Biochemist: The target is an Ignavibacteria nucleotidyl transferase of the AbiEii/AbiGii toxin family, possibly just one domain of it: MKVYSIETAIAEKFEAIVSLQLQTSRMKDFYDILFFAEHYNFKKESLVQAITTTFNHRSTDLALSKTIFEDQFKKNDRFQNLWKAFLDRNKLENNRTFSEIVLQIQLFIQPVLDSKTKNNWNPDKWEWE

The starting design is an 84-residue minibinder: MNEEQKKELEELLKELEKLLEELEERSSPNYAKIIEYYDDDLQDLKKRFHSIDSSTHWDEFDVFRLRDDMEDLLEEMKFAYAEQ

How does it sit?

Structural biologist: Every structure and change in binding here is a model's prediction, not a measurement. The binder's second helix lies against the target's Ser19, Leu20, Arg26 and Arg58, with binder Tyr37 hydrogen bonding to target Glu15 and Ser19. Its third helix meets the target's Arg26, Lys28, Leu82 and Arg89.

Biochemist: Does the first trial, K33L, disrupt association with the target?

Structural biologist: Yes, predicted association is weaker than at the start. In the second helix, binder Lys33 rests on target Ser19 and Leu20 and hydrogen bonds to Ser19, including its backbone. Leucine's side chain cannot donate such bonds, which may be why no reliable pose emerges.

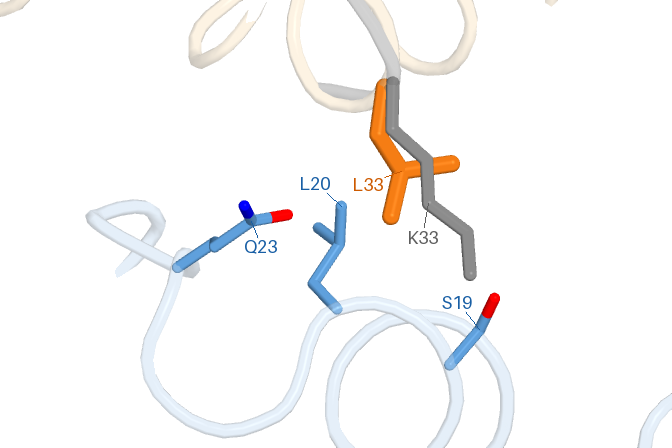
K33L overlaid on the earlier pose near target Ser19 and Leu20, with the old side chain gray, the new one orange and target residues blue. Dashes in these pictures mark polar contacts in a single prediction; the text counts only contacts that most of the models share.

Biochemist: Does I34L, next door, improve binding?

Structural biologist: No, predicted binding is on a par, so Ile34 stays. Leucine covers target Leu20 and Arg26 as isoleucine does, though binder Lys33 loses its packing against Ser19. Either hydrophobic shape seems acceptable.

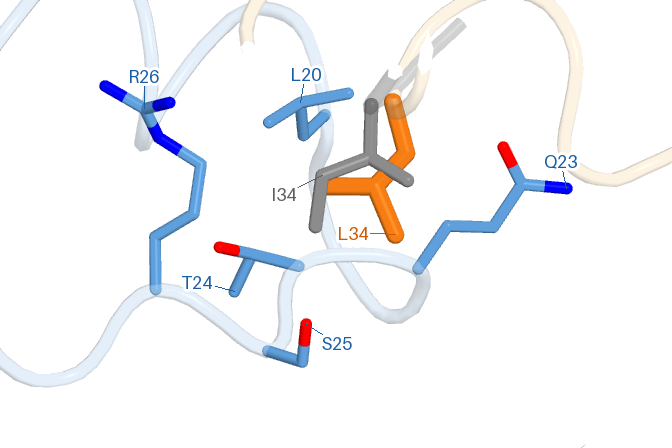
I34L beside target Leu20 and Arg26.

Biochemist: How does binding shift, if at all, with I52Y?

Structural biologist: It shifts downward in the prediction. Binder Ile52, farther along the second helix, has no steady contact with the target, and the tyrosine variant cannot be placed with confidence. The contacts don't explain this result.

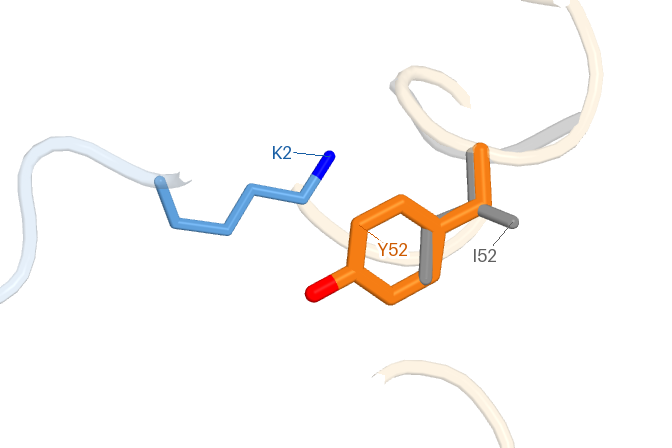
I52Y overlaid on the earlier pose, with target Lys2.

Biochemist: True or false: D40E would boost affinity.

Structural biologist: False; predicted affinity goes down. Binder Asp40, in the second helix, forms a salt bridge with target Arg58. Glutamate keeps the charge but adds a methylene, and the pose becomes uncertain. The pairing may depend on the shorter reach.

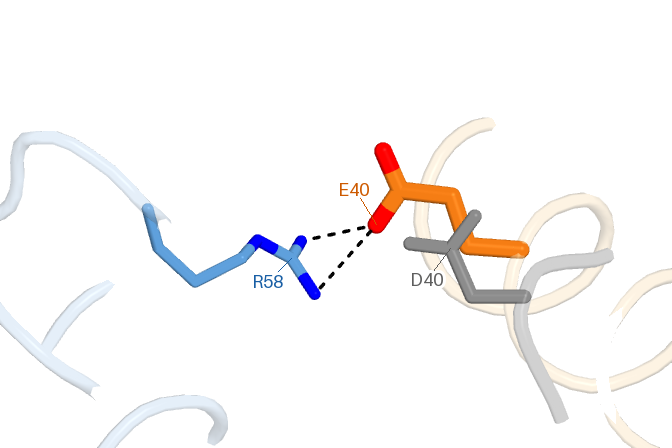
D40E beside target Arg58.

Biochemist: What is the impact of I34E on binding strength?

Structural biologist: Predicted strength decreases, and no dependable pose remains. Binder Ile34 lies against target Leu20 and Arg26. With leucine tolerated and glutamate not, I infer that this spot needs nonpolar cover more than a charge partner for the arginine.

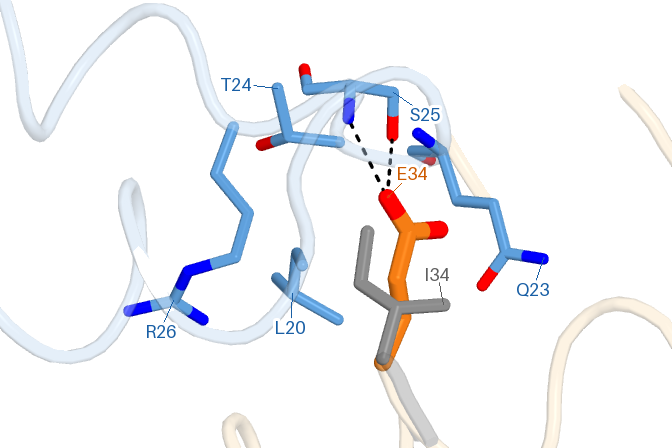
I34E beside target Leu20 and Arg26.

Biochemist: Is K33N harmful or helpful to the complex?

Structural biologist: Harmful in the model, again with no trustworthy placement. Asparagine can hydrogen bond, but it is short and uncharged. Since leucine also fares worse, the binder probably needs lysine's long chain and charged tip to lie along target Leu20 and reach Ser19.

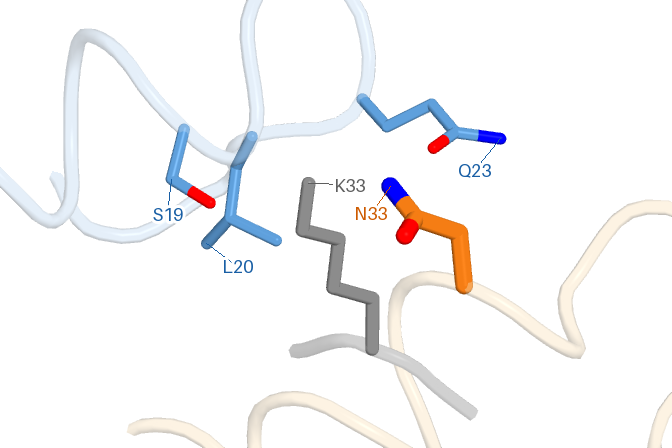
K33N beside target Ser19 and Leu20.

Biochemist: Does D72N disrupt association?

Structural biologist: No, association is predicted to be promoted, and this becomes the best design so far. In the third helix, binder Asp72 packs against target Lys28 and forms a salt bridge with it. Asparagine keeps only the packing, while the backbone of binder Asn30 gains a hydrogen bond to target Gln23. The salt bridge appears dispensable, though the cause of the gain is unclear.

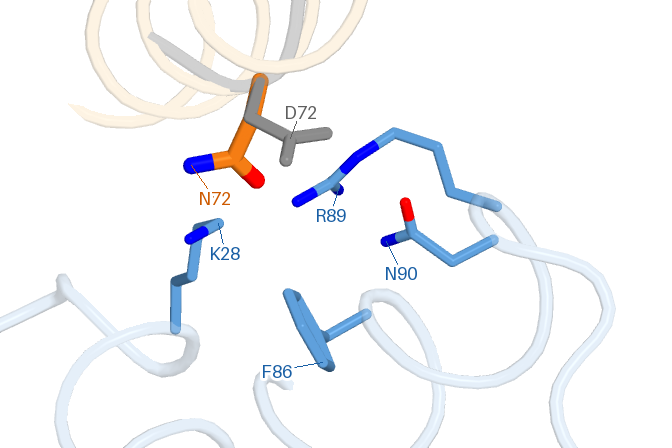
D72N with the old binder overlaid on the new pose, near target Lys28, Phe86, Arg89 and Asn90.

Biochemist: Compared with that design, does Y38N improve binding?

Structural biologist: No, predicted binding declines. Binder Tyr38, in the second helix, now hydrogen bonds to target Ser25 and leans on Arg26. Asparagine offers only a hydrogen bond to Arg26. Binder Lys33 also loses its packing on Leu20, and Ile34 on Arg26. New hydrogen bonds from binder Asn72 to target Asn90 and from Glu76's backbone to Ser25 apparently don't compensate.

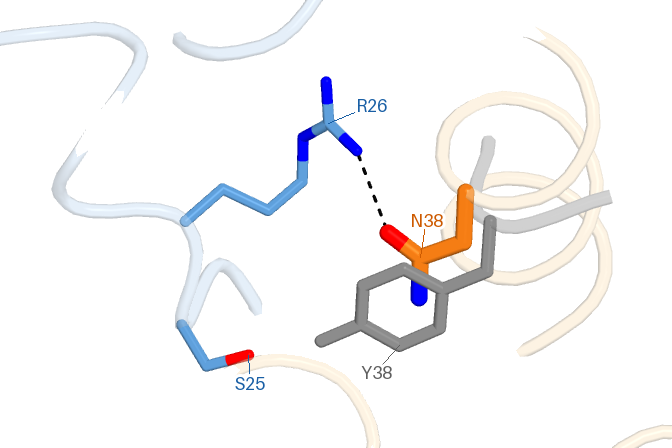
Y38N beside target Ser25 and Arg26.

Biochemist: How does binding shift with F79I?

Structural biologist: Upward, by prediction, so Ile79 joins Asn72 in the best design so far. Binder Phe79, in the third helix, touches target Ser25 and Leu82. Isoleucine keeps just Leu82, and binder Ile34 slips off Arg26. A compact aliphatic group may fit Leu82 better, but the contacts alone don't account for the gain.

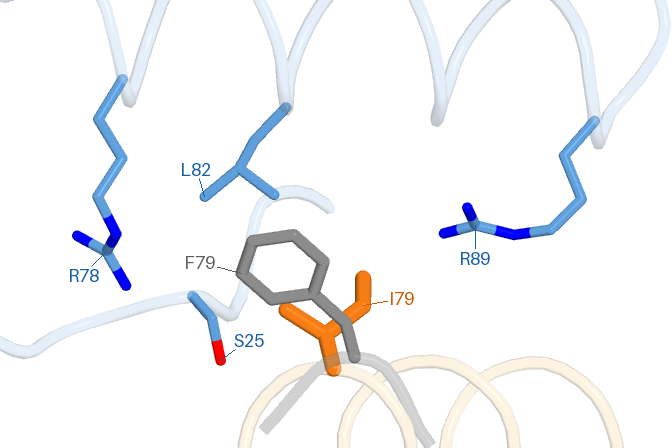
F79I near target Ser25, Arg78 and Leu82.

Biochemist: True or false: E83I would boost affinity.

Structural biologist: False; predicted affinity drops sharply. Binder Glu83, near the end of the third helix, forms a salt bridge with target Arg78, which isoleucine only grazes. The pose shifts, and packing is lost between binder Lys33 and target Ser19, and binder Tyr37 and target Glu15. That charge pair may hold the whole binder in register.

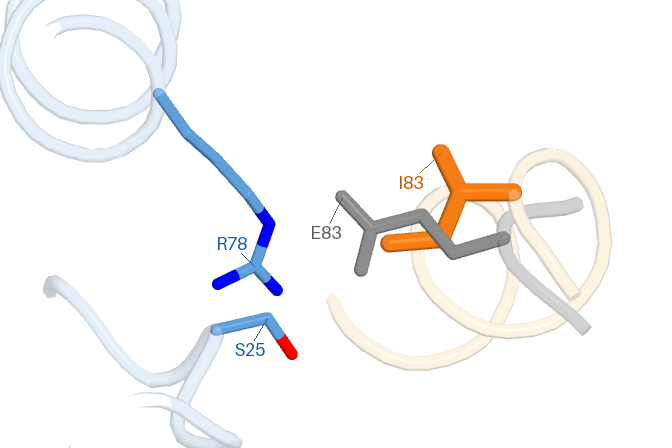
E83I near target Ser25 and Arg78.

Biochemist: What is the impact of E76D?

Structural biologist: Modelled binding strength decreases. Binder Glu76, in the third helix, rests on target Arg26 and hydrogen bonds to the backbone of Lys28. Aspartate keeps the packing but loses that bond, presumably because it is too short. Binder Asn72 gains a hydrogen bond to target Asn90, which seems insufficient.

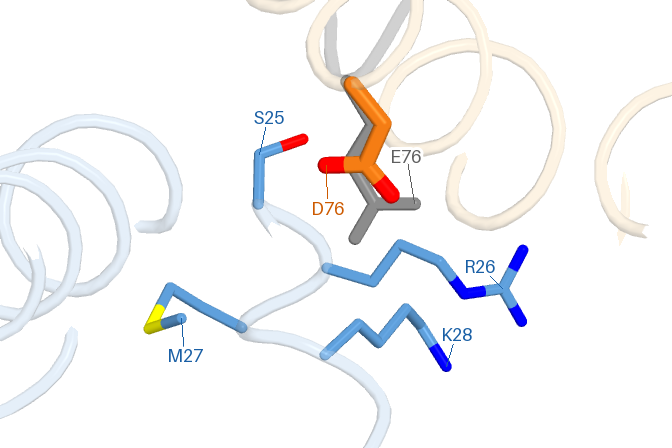
E76D beside target Arg26 and Lys28.

Biochemist: And is E76N harmful or helpful?

Structural biologist: Very harmful in the prediction. The binder adopts a different pose, with Asn76 hydrogen bonding to target Ser25 in place of both glutamate contacts. Aspartate gives up length and asparagine gives up charge as well, so both properties probably matter.

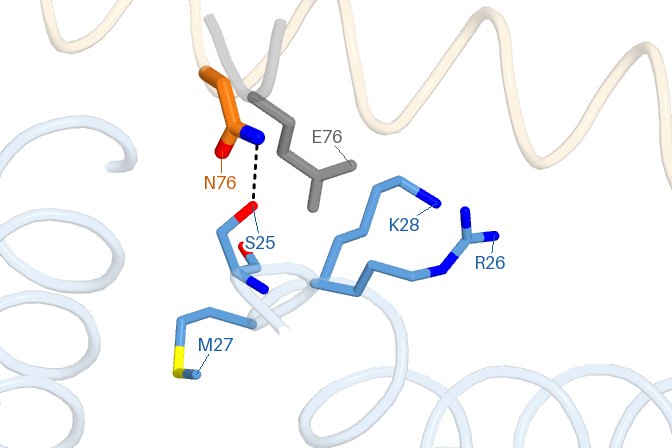
E76N beside target Ser25, Arg26 and Lys28.

Biochemist: Does E75R disrupt association?

Structural biologist: Yes, predicted association is severely disrupted. Binder Glu75, also in the third helix, lies against target Arg89. Arginine still packs there but brings two positive charges together, so repulsion is the likely cause.

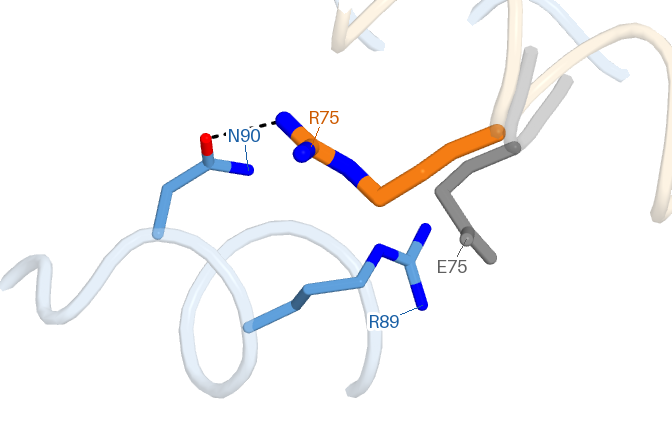
E75R beside target Arg89 and Asn90.

Biochemist: Does D68F improve on the best design so far?

Structural biologist: Yes, predicted binding improves greatly, and the swap is kept. Binder Asp68, earlier in the third helix, has no steady target contact, whereas phenylalanine settles against target Lys28, Tyr31 and Asn90. Binder Asp69 now packs on Lys28, although it also nears the like-charged target Asp32. Binder Ile34 regains Arg26, and Tyr38 loses its bond to Ser25. The ring probably helps by covering unused surface, including a tyrosine ring and a lysine's hydrocarbon stem.

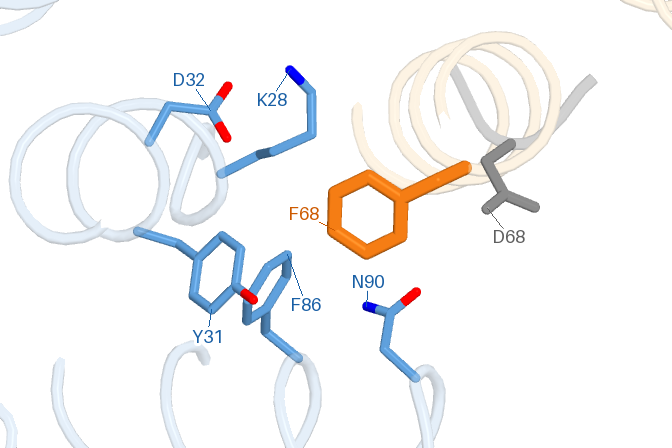
D68F near target Lys28, Tyr31 and Asn90.

Biochemist: With Phe68 in place, how does binding shift with Y38N?

Structural biologist: It doesn't shift appreciably in the model, so Tyr38 stays. Asparagine again trades packing on target Arg26 for a hydrogen bond, and binder Lys33 and Ile34 lose the same packing as before. This time binder Glu36 gains a salt bridge to target Arg58, and Tyr38 has no Ser25 bond to lose. Either could explain why the swap costs less in this background.

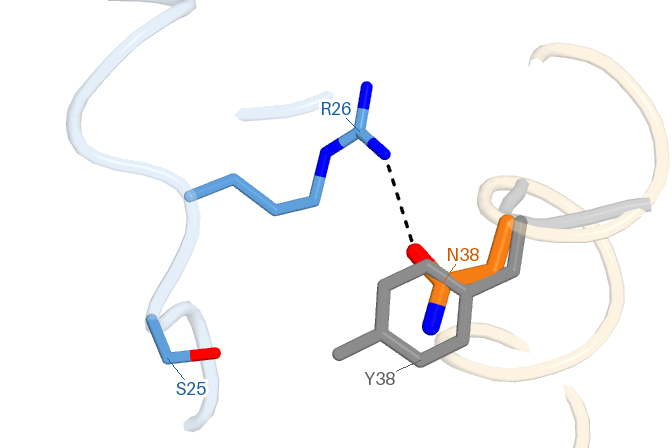
Y38N in the Phe68 design, beside target Ser25 and Arg26.

Biochemist: True or false: F68H would boost affinity.

Structural biologist: False; computed affinity goes down. Histidine hydrogen bonds to target Asn90 but gives up the packing on Lys28, Tyr31 and Asn90. Binder Arg65 moves away from target Lys28 and loses its salt bridge with Asp32, and binder Asp69 stops packing on Lys28, though Tyr38 regains Ser25. Nonpolar bulk seems more valuable here than a polar bond.

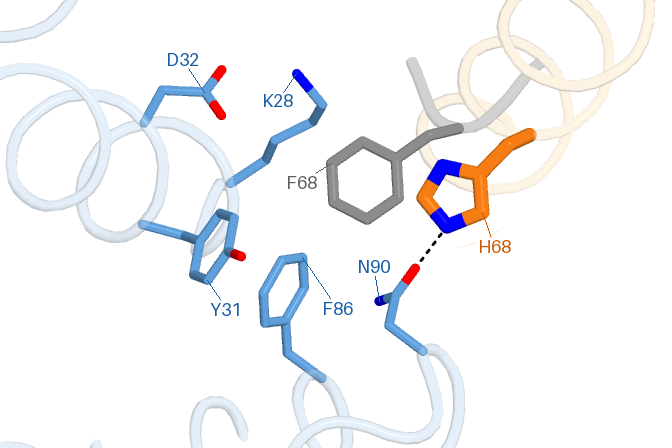
F68H near target Lys28, Tyr31 and Asn90.

Biochemist: What is the impact of R65Y?

Structural biologist: Predicted binding strength decreases steeply. Binder Arg65, in the third helix, forms a salt bridge with target Asp32 despite sitting near the positive Lys28. Tyrosine merely brushes target Phe35, while binder Tyr38 recovers its Ser25 bond. The lost salt bridge probably outweighs any relief from repulsion.

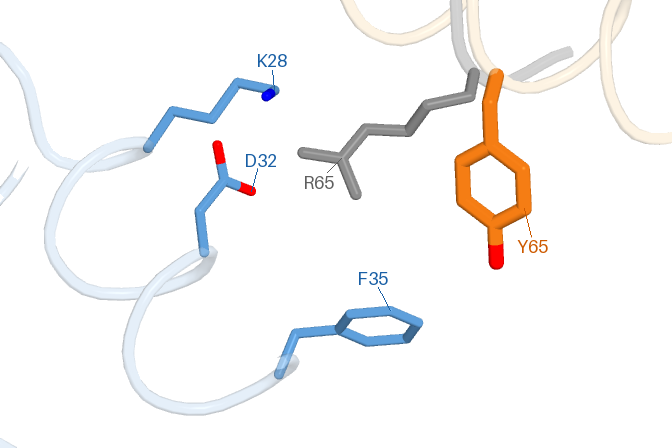
R65Y near target Lys28, Asp32 and Phe35.

Biochemist: Which design is best overall?

Structural biologist: The one carrying D72N, F79I and D68F. It has a confidently modelled interface and is predicted to bind far better than the start: MNEEQKKELEELLKELEKLLEELEERSSPNYAKIIEYYDDDLQDLKKRFHSIDSSTHWDEFDVFRLRFDMENLLEEMKIAYAEQ

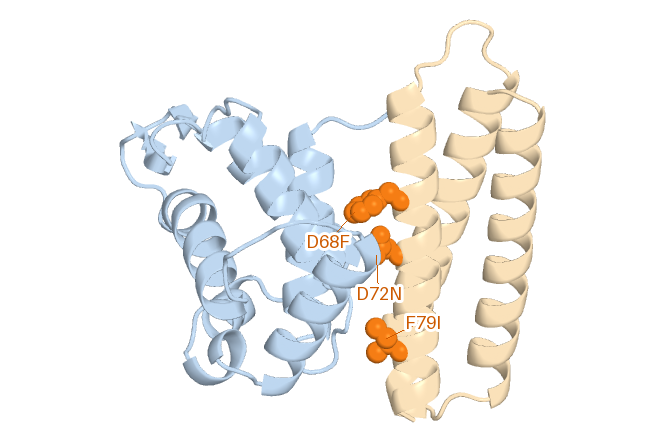
The final complex, with the target pale blue, the binder pale orange and side chains that differ from the start as orange spheres.

Biochemist: So what does this target want from a binder?

Structural biologist: On the binder's second helix, the predictions favor Lys33 reaching target Ser19, isoleucine or leucine at 34 over Leu20 and Arg26, and the short Asp40 facing Arg58. Binder Tyr37 spans target Glu15 to Leu20, and Asp41 pairs with Arg26, but neither is tested by a swap. Tyr38's value depends on the background.

On the third helix, they favor a large nonpolar ring at 68 against target Lys28 and Tyr31, and isoleucine at 79 against Leu82. At 72 they favor neutral asparagine, which in the final design hydrogen bonds to target Arg89 and Asn90. Charges should complement the target, with binder Arg65 at Asp32, Glu75 at Arg89, a full-length Glu76 at Arg26 and Glu83 at Arg78.

They disfavor shortening and neutralizing Lys33, putting an acid at 34, changing the reach at 40 or 76, placing a positive charge at 75, and trading the salt bridges at 65 or 83 for uncharged bulk. Tyrosine at 52 also fares worse, for reasons the contacts don't reveal.